# A Nanobody on a Chitin-Binding-Type Domain: Reading an Interface Mutation by Mutation

The surface covered here is a patch of β-strands rich in aromatic and other nonpolar side chains, with a tryptophan at its edge and a few polar groups among them. It belongs to a chitin-binding type-2 domain-containing protein from Ixodidae, the hard ticks. The binder is a nanobody, a single antibody domain that reaches its target mainly through three loops, CDR1 to CDR3. All structures and binding changes described below were computed, not measured in the lab.

Target sequence: MLLYATLIFVGLLGLEPAQGVGNCPRRWGMYADEANCGKFYNCVDGKSFPFDCPEGLAYNERRGVCDWPDLVERCDAEAYLGFQCPEPTAYELQDFVNPPYAHPRDCAKHFVCVSTYYGKRLPRLLSCDEGTVFNPSTRTCDEPVNVPGCENYYGAQENPFNKGQTLRRQGR

Starting nanobody sequence: QVQLVETGGGLVQPGGSLRLSCTASGFISNINYGTWYRQAPGKQRELVAVILVRSGLSNYTDSVRGRFTISRDNTKNMVYLQMNSLKPEDTAVYYCNVDTNDSWGQGTQVTVSS

Structure prediction before any mutation:
Amino acid sequence: MLLYATLIFVGLLGLEPAQGVGNCPRRWGMYADEANCGKFYNCVDGKSFPFDCPEGLAYNERRGVCDWPDLVERCDAEAYLGFQCPEPTAYELQDFVNPPYAHPRDCAKHFVCVSTYYGKRLPRLLSCDEGTVFNPSTRTCDEPVNVPGCENYYGAQENPFNKGQTLRRQGR
Amino acid sequence: QVQLVETGGGLVQPGGSLRLSCTASGFISNINYGTWYRQAPGKQRELVAVILVRSGLSNYTDSVRGRFTISRDNTKNMVYLQMNSLKPEDTAVYYCNVDTNDSWGQGTQVTVSS
Repeated sequence: MLLYATLIFVGLLGLEPAQGVGNCPRRWGMYADEANCGKFYNCVDGKSFPFDCPEGLAYNERRGVCDWPDLVERCDAEAYLGFQCPEPTAYELQDFVNPPYAHPRDCAKHFVCVSTYYGKRLPRLLSCDEGTVFNPSTRTCDEPVNVPGCENYYGAQENPFNKGQTLRRQGR
Repeated sequence: QVQLVETGGGLVQPGGSLRLSCTASGFISNINYGTWYRQAPGKQRELVAVILVRSGLSNYTDSVRGRFTISRDNTKNMVYLQMNSLKPEDTAVYYCNVDTNDSWGQGTQVTVSS
């Protein structure tokens, strides 16, 4: 029993990576990260260079681009984006075929829900154009003055050194 | 086959800056990424930086992160390396390359010395 248990422990130690996550499966190529849909690696002569997709996008290894998470095999779009698409109410469907939803933490961001072939709705993260924020009452991007709680999203005086270019006031 | 020509090397004092240029010619269609390497005397050639041509995303080895910036101009088939805050350990011959291409240019000498 002790000798068999010792062999099992040796085998388990041999399975742990000495080089860690992100090692190149081949010397050359572009590979998605197994744990984070938004990360990928460029392998150049066996050396791994990590990259991040733009916020809200995931690496599509088959297409070699950053893409919508719902189009990326093995990416759980709801878990990745931290948003689950609600069923639209009958009231919402009077005005919208596909109602957008406010981002809970960023005034300038919202979710659009897209239907899969099997009927589930999955989120995509979008940003309003610079200078605007999402208005949850109209479900459109609008001037900050029209959106309670977001009036100062762009407007508070930043450090005087960067006047006219907003430094991080809130997440982007 | 891709031909590579590196320029912009020179002698500079510690803390100084240089900008290297890499011109690619020949069969240059469908290039996916550009790279910079360097080789110091008595050492193996090492990767320094990579840039993804379509997206413009870049990454670096830790020894140069925050000091070097790789960039590209797709209309001219050029890759650049802006080197700031140069140190004596950055002294090397610098080479560029693309994708899996195994042909090398002559490189450009960078010497950081007071």

Residues are numbered sequentially along each chain as shown, not by an antibody scheme.

On the target, the strands supply M30, F40, N42, V44, K47, F49 and F51, and a loop supplies W28. In the starting model, the nanobody's CDR2 covered much of this patch: V50, L52, L57 and N59 all lay against F51, with other neighbors around them. CDR1 residues Y33 and T35 met V44, framework residue L47 sat over V44, K47 and F49, and T100 of CDR3 met W28.

## Trial 1: L52→F

The nanobody's L52, in CDR2, packed against M30, F40, N42 and F51 of the target. The mutation replaced a branched aliphatic side chain with an aromatic ring. With L52→F in place, binding to the target was predicted to be weaker than for the best design so far, which was still the starting design. The variant's pose was too uncertain for new contacts to be read. Perhaps the larger ring fitted less well among neighbors that leucine already filled.

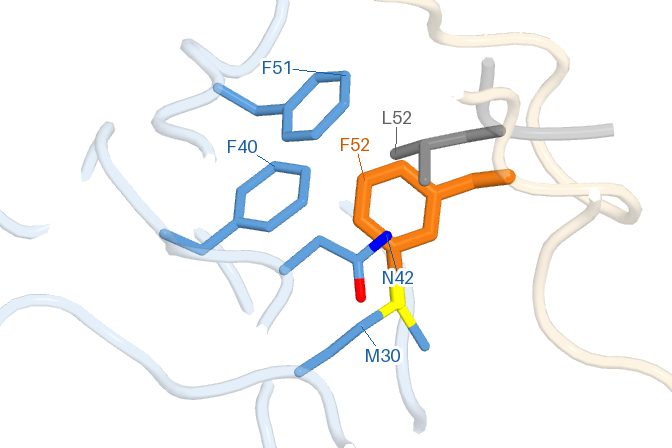
Close-up of L52→F in the nanobody, with target residues M30, F40, N42 and F51; the old side chain is gray, the new one orange and the target blue. Only one of the repeated predictions is pictured each time, with dashes for its possible hydrogen bonds; the text counts only contacts that most of the models share.

## Trial 2: L52→Y

The same CDR2 position was tested again from the starting design, this time with a ring that also carries a hydroxyl. The leucine being replaced had the same four target neighbors, M30, F40, N42 and F51. With L52→Y, binding was predicted to weaken, and the starting design was kept. Again the model gave no reliable placement. Tyrosine shares phenylalanine's bulk, so size is a plausible common reason.

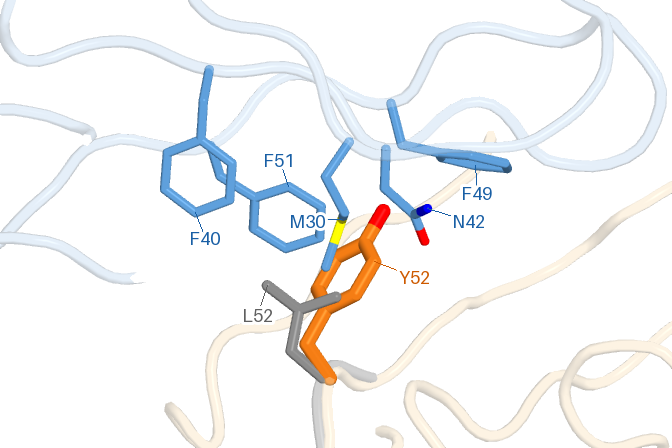
Close-up of L52→Y, laid onto the earlier design's pose, with target residues M30, F40, N42, F49 and F51.

## Trial 3: S58→A

S58, also in CDR2, made only slight contact with the target's F51. Alanine removed its hydroxyl and left a small side chain. S58→A was expected to leave binding as it was, and the mutation was not carried forward. A58 kept the same light touch on F51, which suggests that the hydroxyl contributed little here.

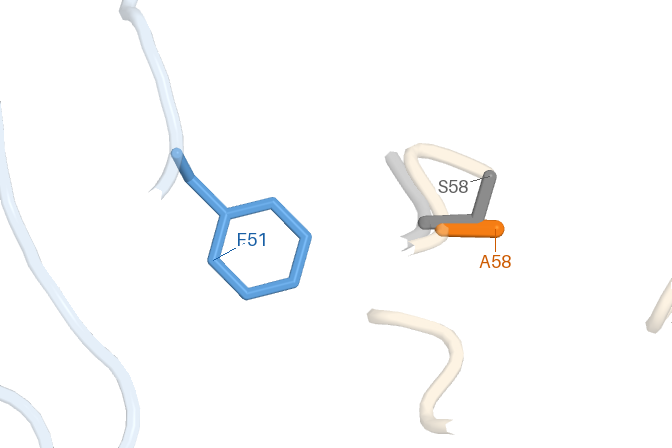
Close-up of S58→A in CDR2, with target residue F51.

## Trial 4: L57→E and N59→T

Two CDR2 residues changed together. L57 packed on the target's F51, while N59 packed on F49 and F51 and its side chain hydrogen-bonded to the backbone of P50. The pair put a negative charge at 57 and a shorter side chain, without the amide, at 59. In the presence of L57→E and N59→T, binding to the target appeared diminished in the predictions, so the starting design stayed in place. No trustworthy pose emerged. A charge facing an aromatic ring and the loss of the amide could each have hurt, but this trial cannot separate them.

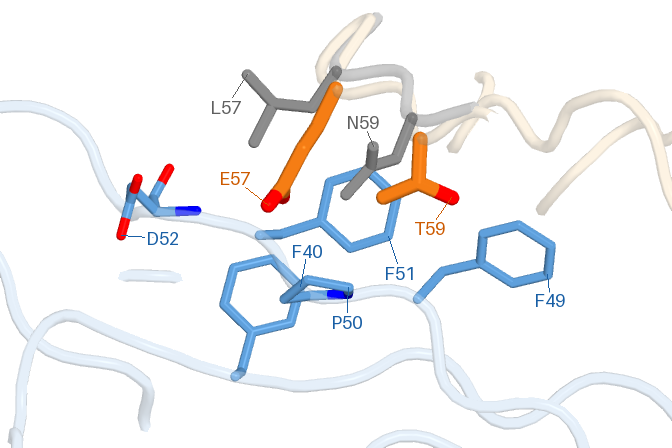
Close-up of L57→E and N59→T, laid onto the earlier design's pose, with target residues F40, F49, P50, F51 and D52.

## Trial 5: T100→V

T100, in CDR3, packed on the target's W28. Valine is similar in size to threonine but has a methyl group in place of the hydroxyl. The T100→V variant looked, by prediction, like a worse binder than the best design so far, and it was dropped. Its interface could not be modelled with confidence. The change is surprising on polarity alone, since a nonpolar side chain might be expected to suit tryptophan, and the contacts offer no explanation.

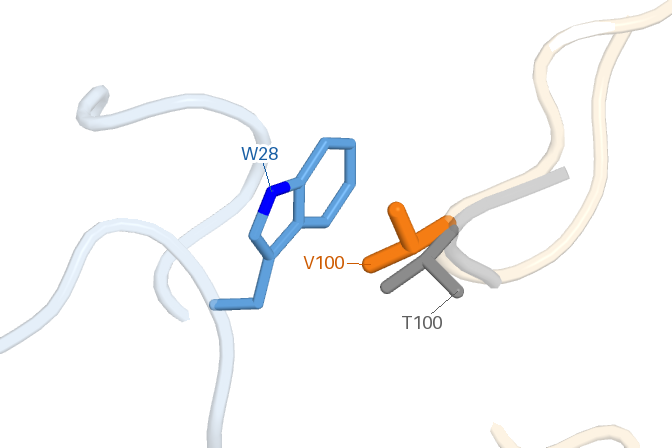
Close-up of T100→V in CDR3, laid onto the earlier design's pose, with target residue W28.

## Trial 6: N59→W

N59 was now changed alone, from a compact amide to the largest natural side chain. The asparagine packed on F49 and F51 and hydrogen-bonded to the backbone of P50. With N59→W in place, binding to the target was predicted to be weaker than for the best design so far, which remained the starting design. The model did not commit to a pose. Tryptophan lacks the amide, so the loss of that polar partner may have outweighed any gain in aromatic surface.

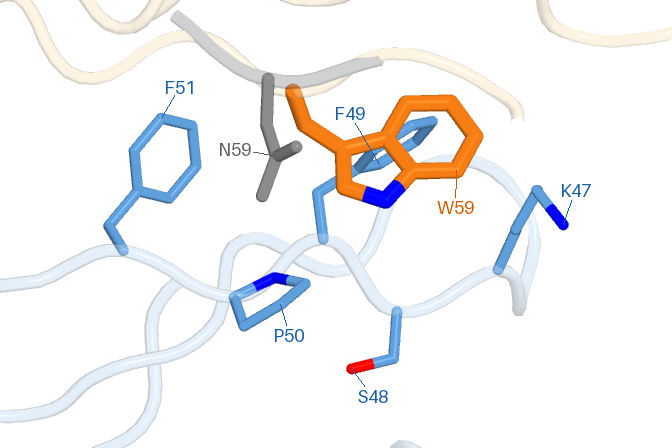
Close-up of N59→W, laid onto the earlier design's pose, with target residues K47, S48, F49, P50 and F51.

## Trial 7: Y33→F and T100→A

This trial joined a CDR1 mutation to a CDR3 one. Y33 packed on the target's N42 and V44, and T100 on W28. Phenylalanine kept the ring but lost the hydroxyl; alanine trimmed the threonine. With Y33→F and T100→A, binding was predicted to improve, and both were carried forward. F33 now packed on W28 and M30 as well as N42 and V44, while A100 still met W28. A less polar ring suits such nonpolar neighbors, though the share owed to each mutation is unknown.

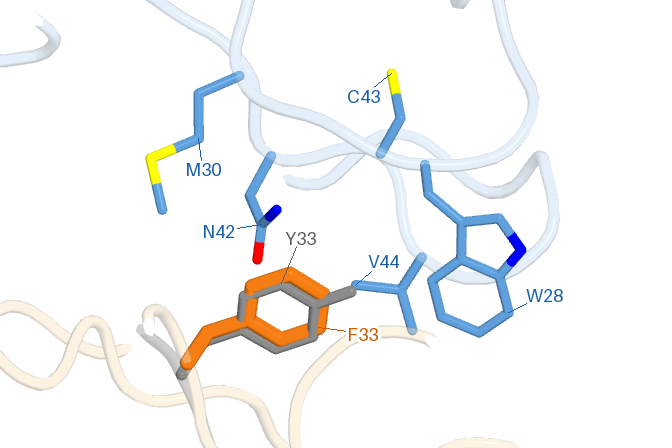
Close-up of Y33→F in CDR1, with target residues W28, M30, N42, C43 and V44.

## Trial 8: N32→K

N32, beside F33 in CDR1, only grazed the target's M30. Lysine brought a longer side chain and a positive charge. N32→K was expected to improve binding, and it joined the best design so far. Yet K32 held no lasting contact with the target, so the modelled contacts do not explain the gain.

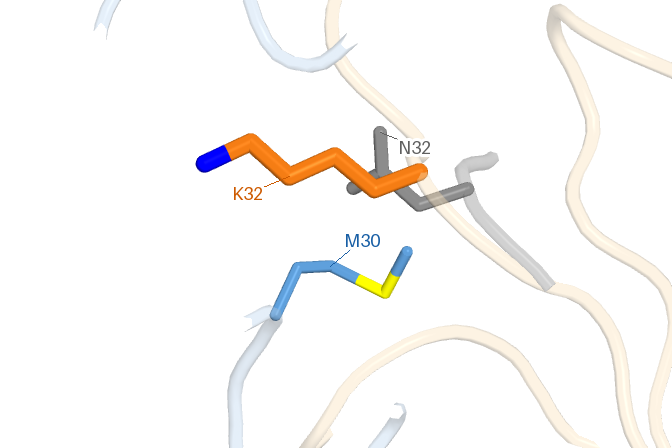
Close-up of N32→K in CDR1, with target residue M30.

## Trial 9: D99→S

D99, in CDR3 next to A100, lay at the margin of the interface and made marginal contact with the target's W28. Serine is smaller and uncharged. In the presence of D99→S, binding to the target appeared diminished in the predictions, and the aspartate was retained. S99 touched W28 just as lightly, but the nanobody's L47 no longer packed on the target's K47. Losing the negative charge may have mattered, perhaps indirectly.

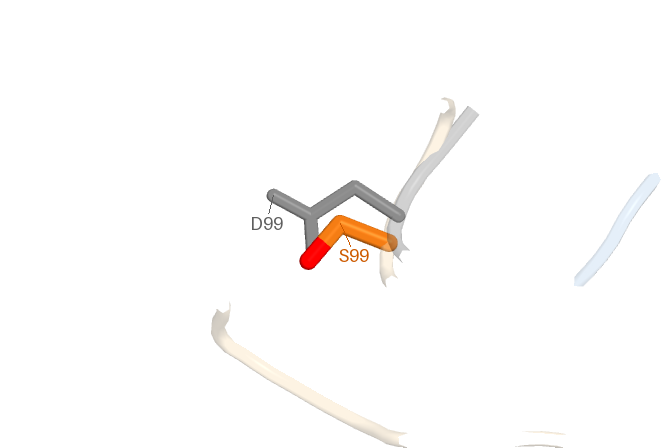
Close-up of D99→S in CDR3, where no target residue is close enough to be drawn.

## Trial 10: F33→H and T35→I

Two CDR1 residues changed at once. F33 packed on the target's W28, N42 and V44, and T35 on V44. Histidine is a smaller, more polar ring; isoleucine is bulkier and less polar than threonine. The F33→H and T35→I variant looked, by prediction, like a worse binder than the best design so far, which therefore stood. H33 kept W28 and gained a hydrogen bond to N42, but lost V44. I35 reached both W28 and V44, V50 gained V44, and L52 lost N42. The added polarity at 33 may have cost more than the hydrogen bond returned, though the pairing leaves this open.

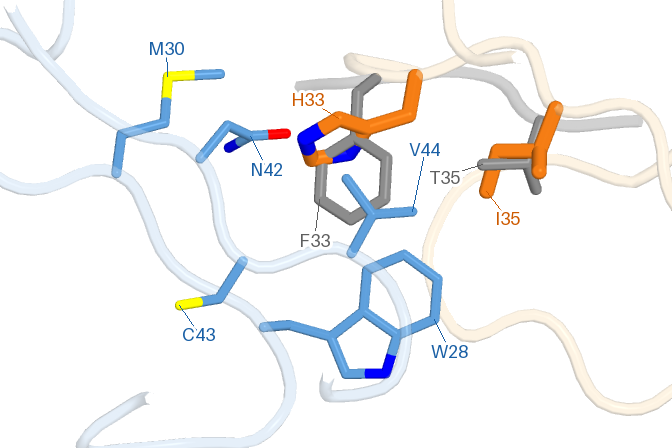
Close-up of F33→H and T35→I in CDR1, with target residues W28, M30, N42, C43 and V44.

## Trial 11: L57→M

L57, in CDR2, packed on the target's F51. Methionine is also nonpolar, but longer and unbranched. With L57→M in place, binding to the target was predicted to be stronger than for the best design so far, and the mutation was carried forward. M57 packed on F40 as well as F51, so its longer, flexible side chain probably covered more of the aromatic surface.

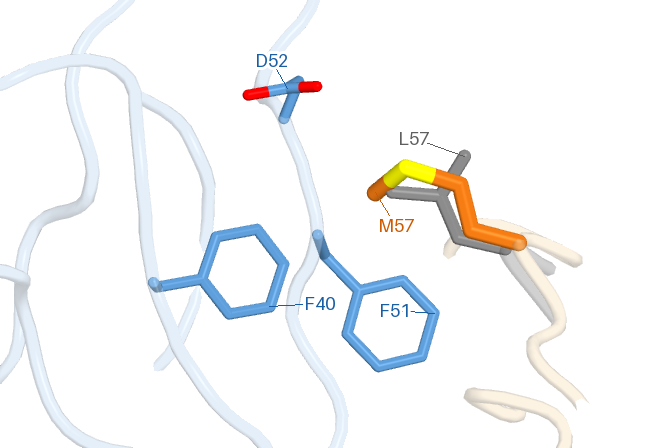
Close-up of L57→M in CDR2, with target residues F40, F51 and D52.

## Trial 12: F33→Q and L52→F

Here a CDR1 mutation accompanied a return to position 52. F33 packed on the target's W28, M30, N42 and V44; L52 packed on M30, F40, N42 and F51. With F33→Q and L52→F, binding was predicted to weaken, and neither was kept. Q33 retained only N42, through a hydrogen bond, while F52 held all four of leucine's neighbors. Elsewhere, Y37 gained a hydrogen bond to D45, V50 packed on V44 and T61 on K47. Loss of the aromatic ring at 33 is a likely factor, but the two mutations were not separated.

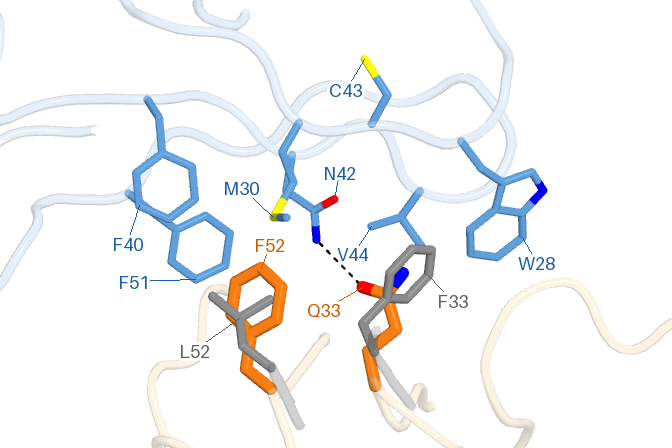
Close-up of F33→Q and L52→F, with target residues W28, M30, F40, N42, C43, V44 and F51.

## Trial 13: V50→L

V50, in CDR2, packed on the target's F49 and F51. Leucine is just as nonpolar but slightly larger. V50→L was expected to weaken binding greatly, so valine remained. The modelled pose was not dependable enough to show what replaced the old contacts. Since polarity barely changed, the extra bulk is the likelier problem.

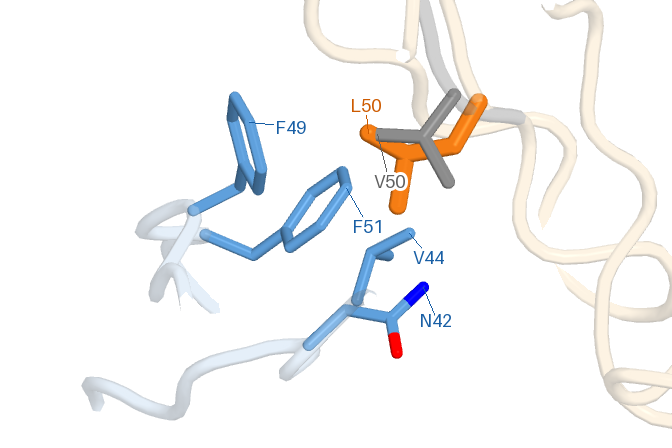
Close-up of V50→L in CDR2, with target residues N42, V44, F49 and F51.

## Trial 14: D99→I

D99 was tested again, still with only a marginal touch on the target's W28. Isoleucine removed the charge and added nonpolar bulk. In the presence of D99→I, binding to the target appeared severely diminished in the predictions, and the aspartate stayed. I99 had no lasting target contact, F33 lost N42 and L47 lost K47. As with serine, the missing negative charge may be to blame.

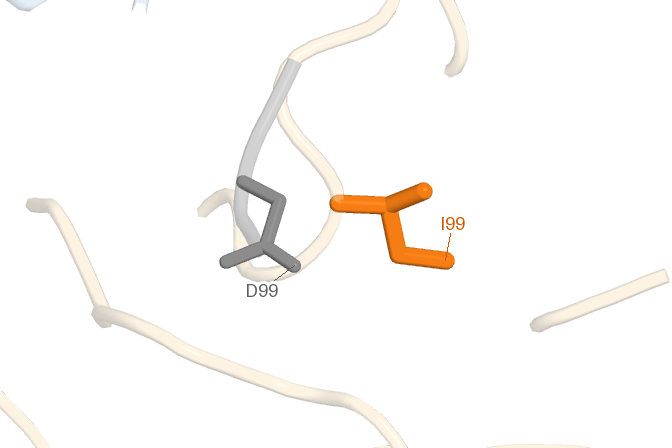
Close-up of D99→I in CDR3, where no target residue is close enough to be drawn.

## Trial 15: T35→L

T35, in CDR1, packed on the target's V44. Leucine is larger and lacks the hydroxyl. The T35→L variant looked, by prediction, like a far worse binder than the best design so far, and it was set aside. L35 still packed on V44, but F33 lost that same residue and L47 lost K47. The larger side chain may have disturbed its neighbors.

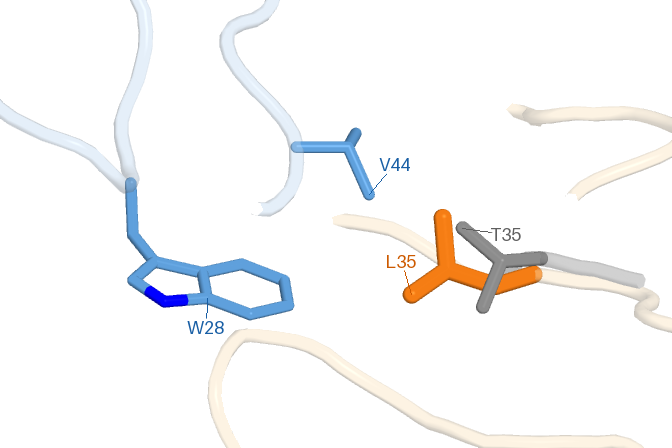
Close-up of T35→L in CDR1, with target residues W28 and V44.

## The final design

The best design overall was the one reached in trial 11. It carries N32→K, Y33→F, L57→M and T100→A, and was predicted to bind far better than the starting design. Its modelled interface is only moderately confident.

Final nanobody sequence: QVQLVETGGGLVQPGGSLRLSCTASGFISNIKFGTWYRQAPGKQRELVAVILVRSGMSNYTDSVRGRFTISRDNTKNMVYLQMNSLKPEDTAVYYCNVDANDSWGQGTQVTVSS

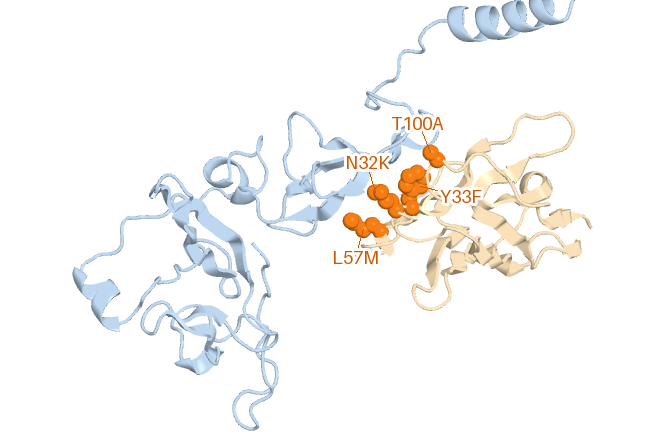
The whole final complex, with the target in pale blue, the nanobody in pale orange and the side chains that differ from the start as orange spheres.

## What this target wants from a binder

The predictions favor a largely nonpolar surface, shaped closely to the target's aromatic strands. Position 33 does best with phenylalanine, which spans W28, M30, N42 and V44; the more polar histidine and glutamine fared worse, though each was tested alongside another mutation. Position 57 favors a long, flexible, nonpolar side chain that reaches F40 and F51, and a charge there is a doubtful choice.

Fit matters as much as greasiness. Leucine at 52 is favored over larger aromatic rings, and valine at 50 over leucine. Threonine at 35 is favored over leucine, and probably over isoleucine, which was tested only in a pair. Position 59 calls for asparagine, which combines packing on F49 and F51 with a hydrogen bond to the backbone of P50.

In CDR3, alanine at 100 is acceptable beside W28, although its own contribution was never isolated, and valine is best avoided. Aspartate at 99 is worth keeping even though it hardly meets the target. Lysine at 32 is also favored, for reasons the contacts do not show. Position 58 tolerates either serine or alanine.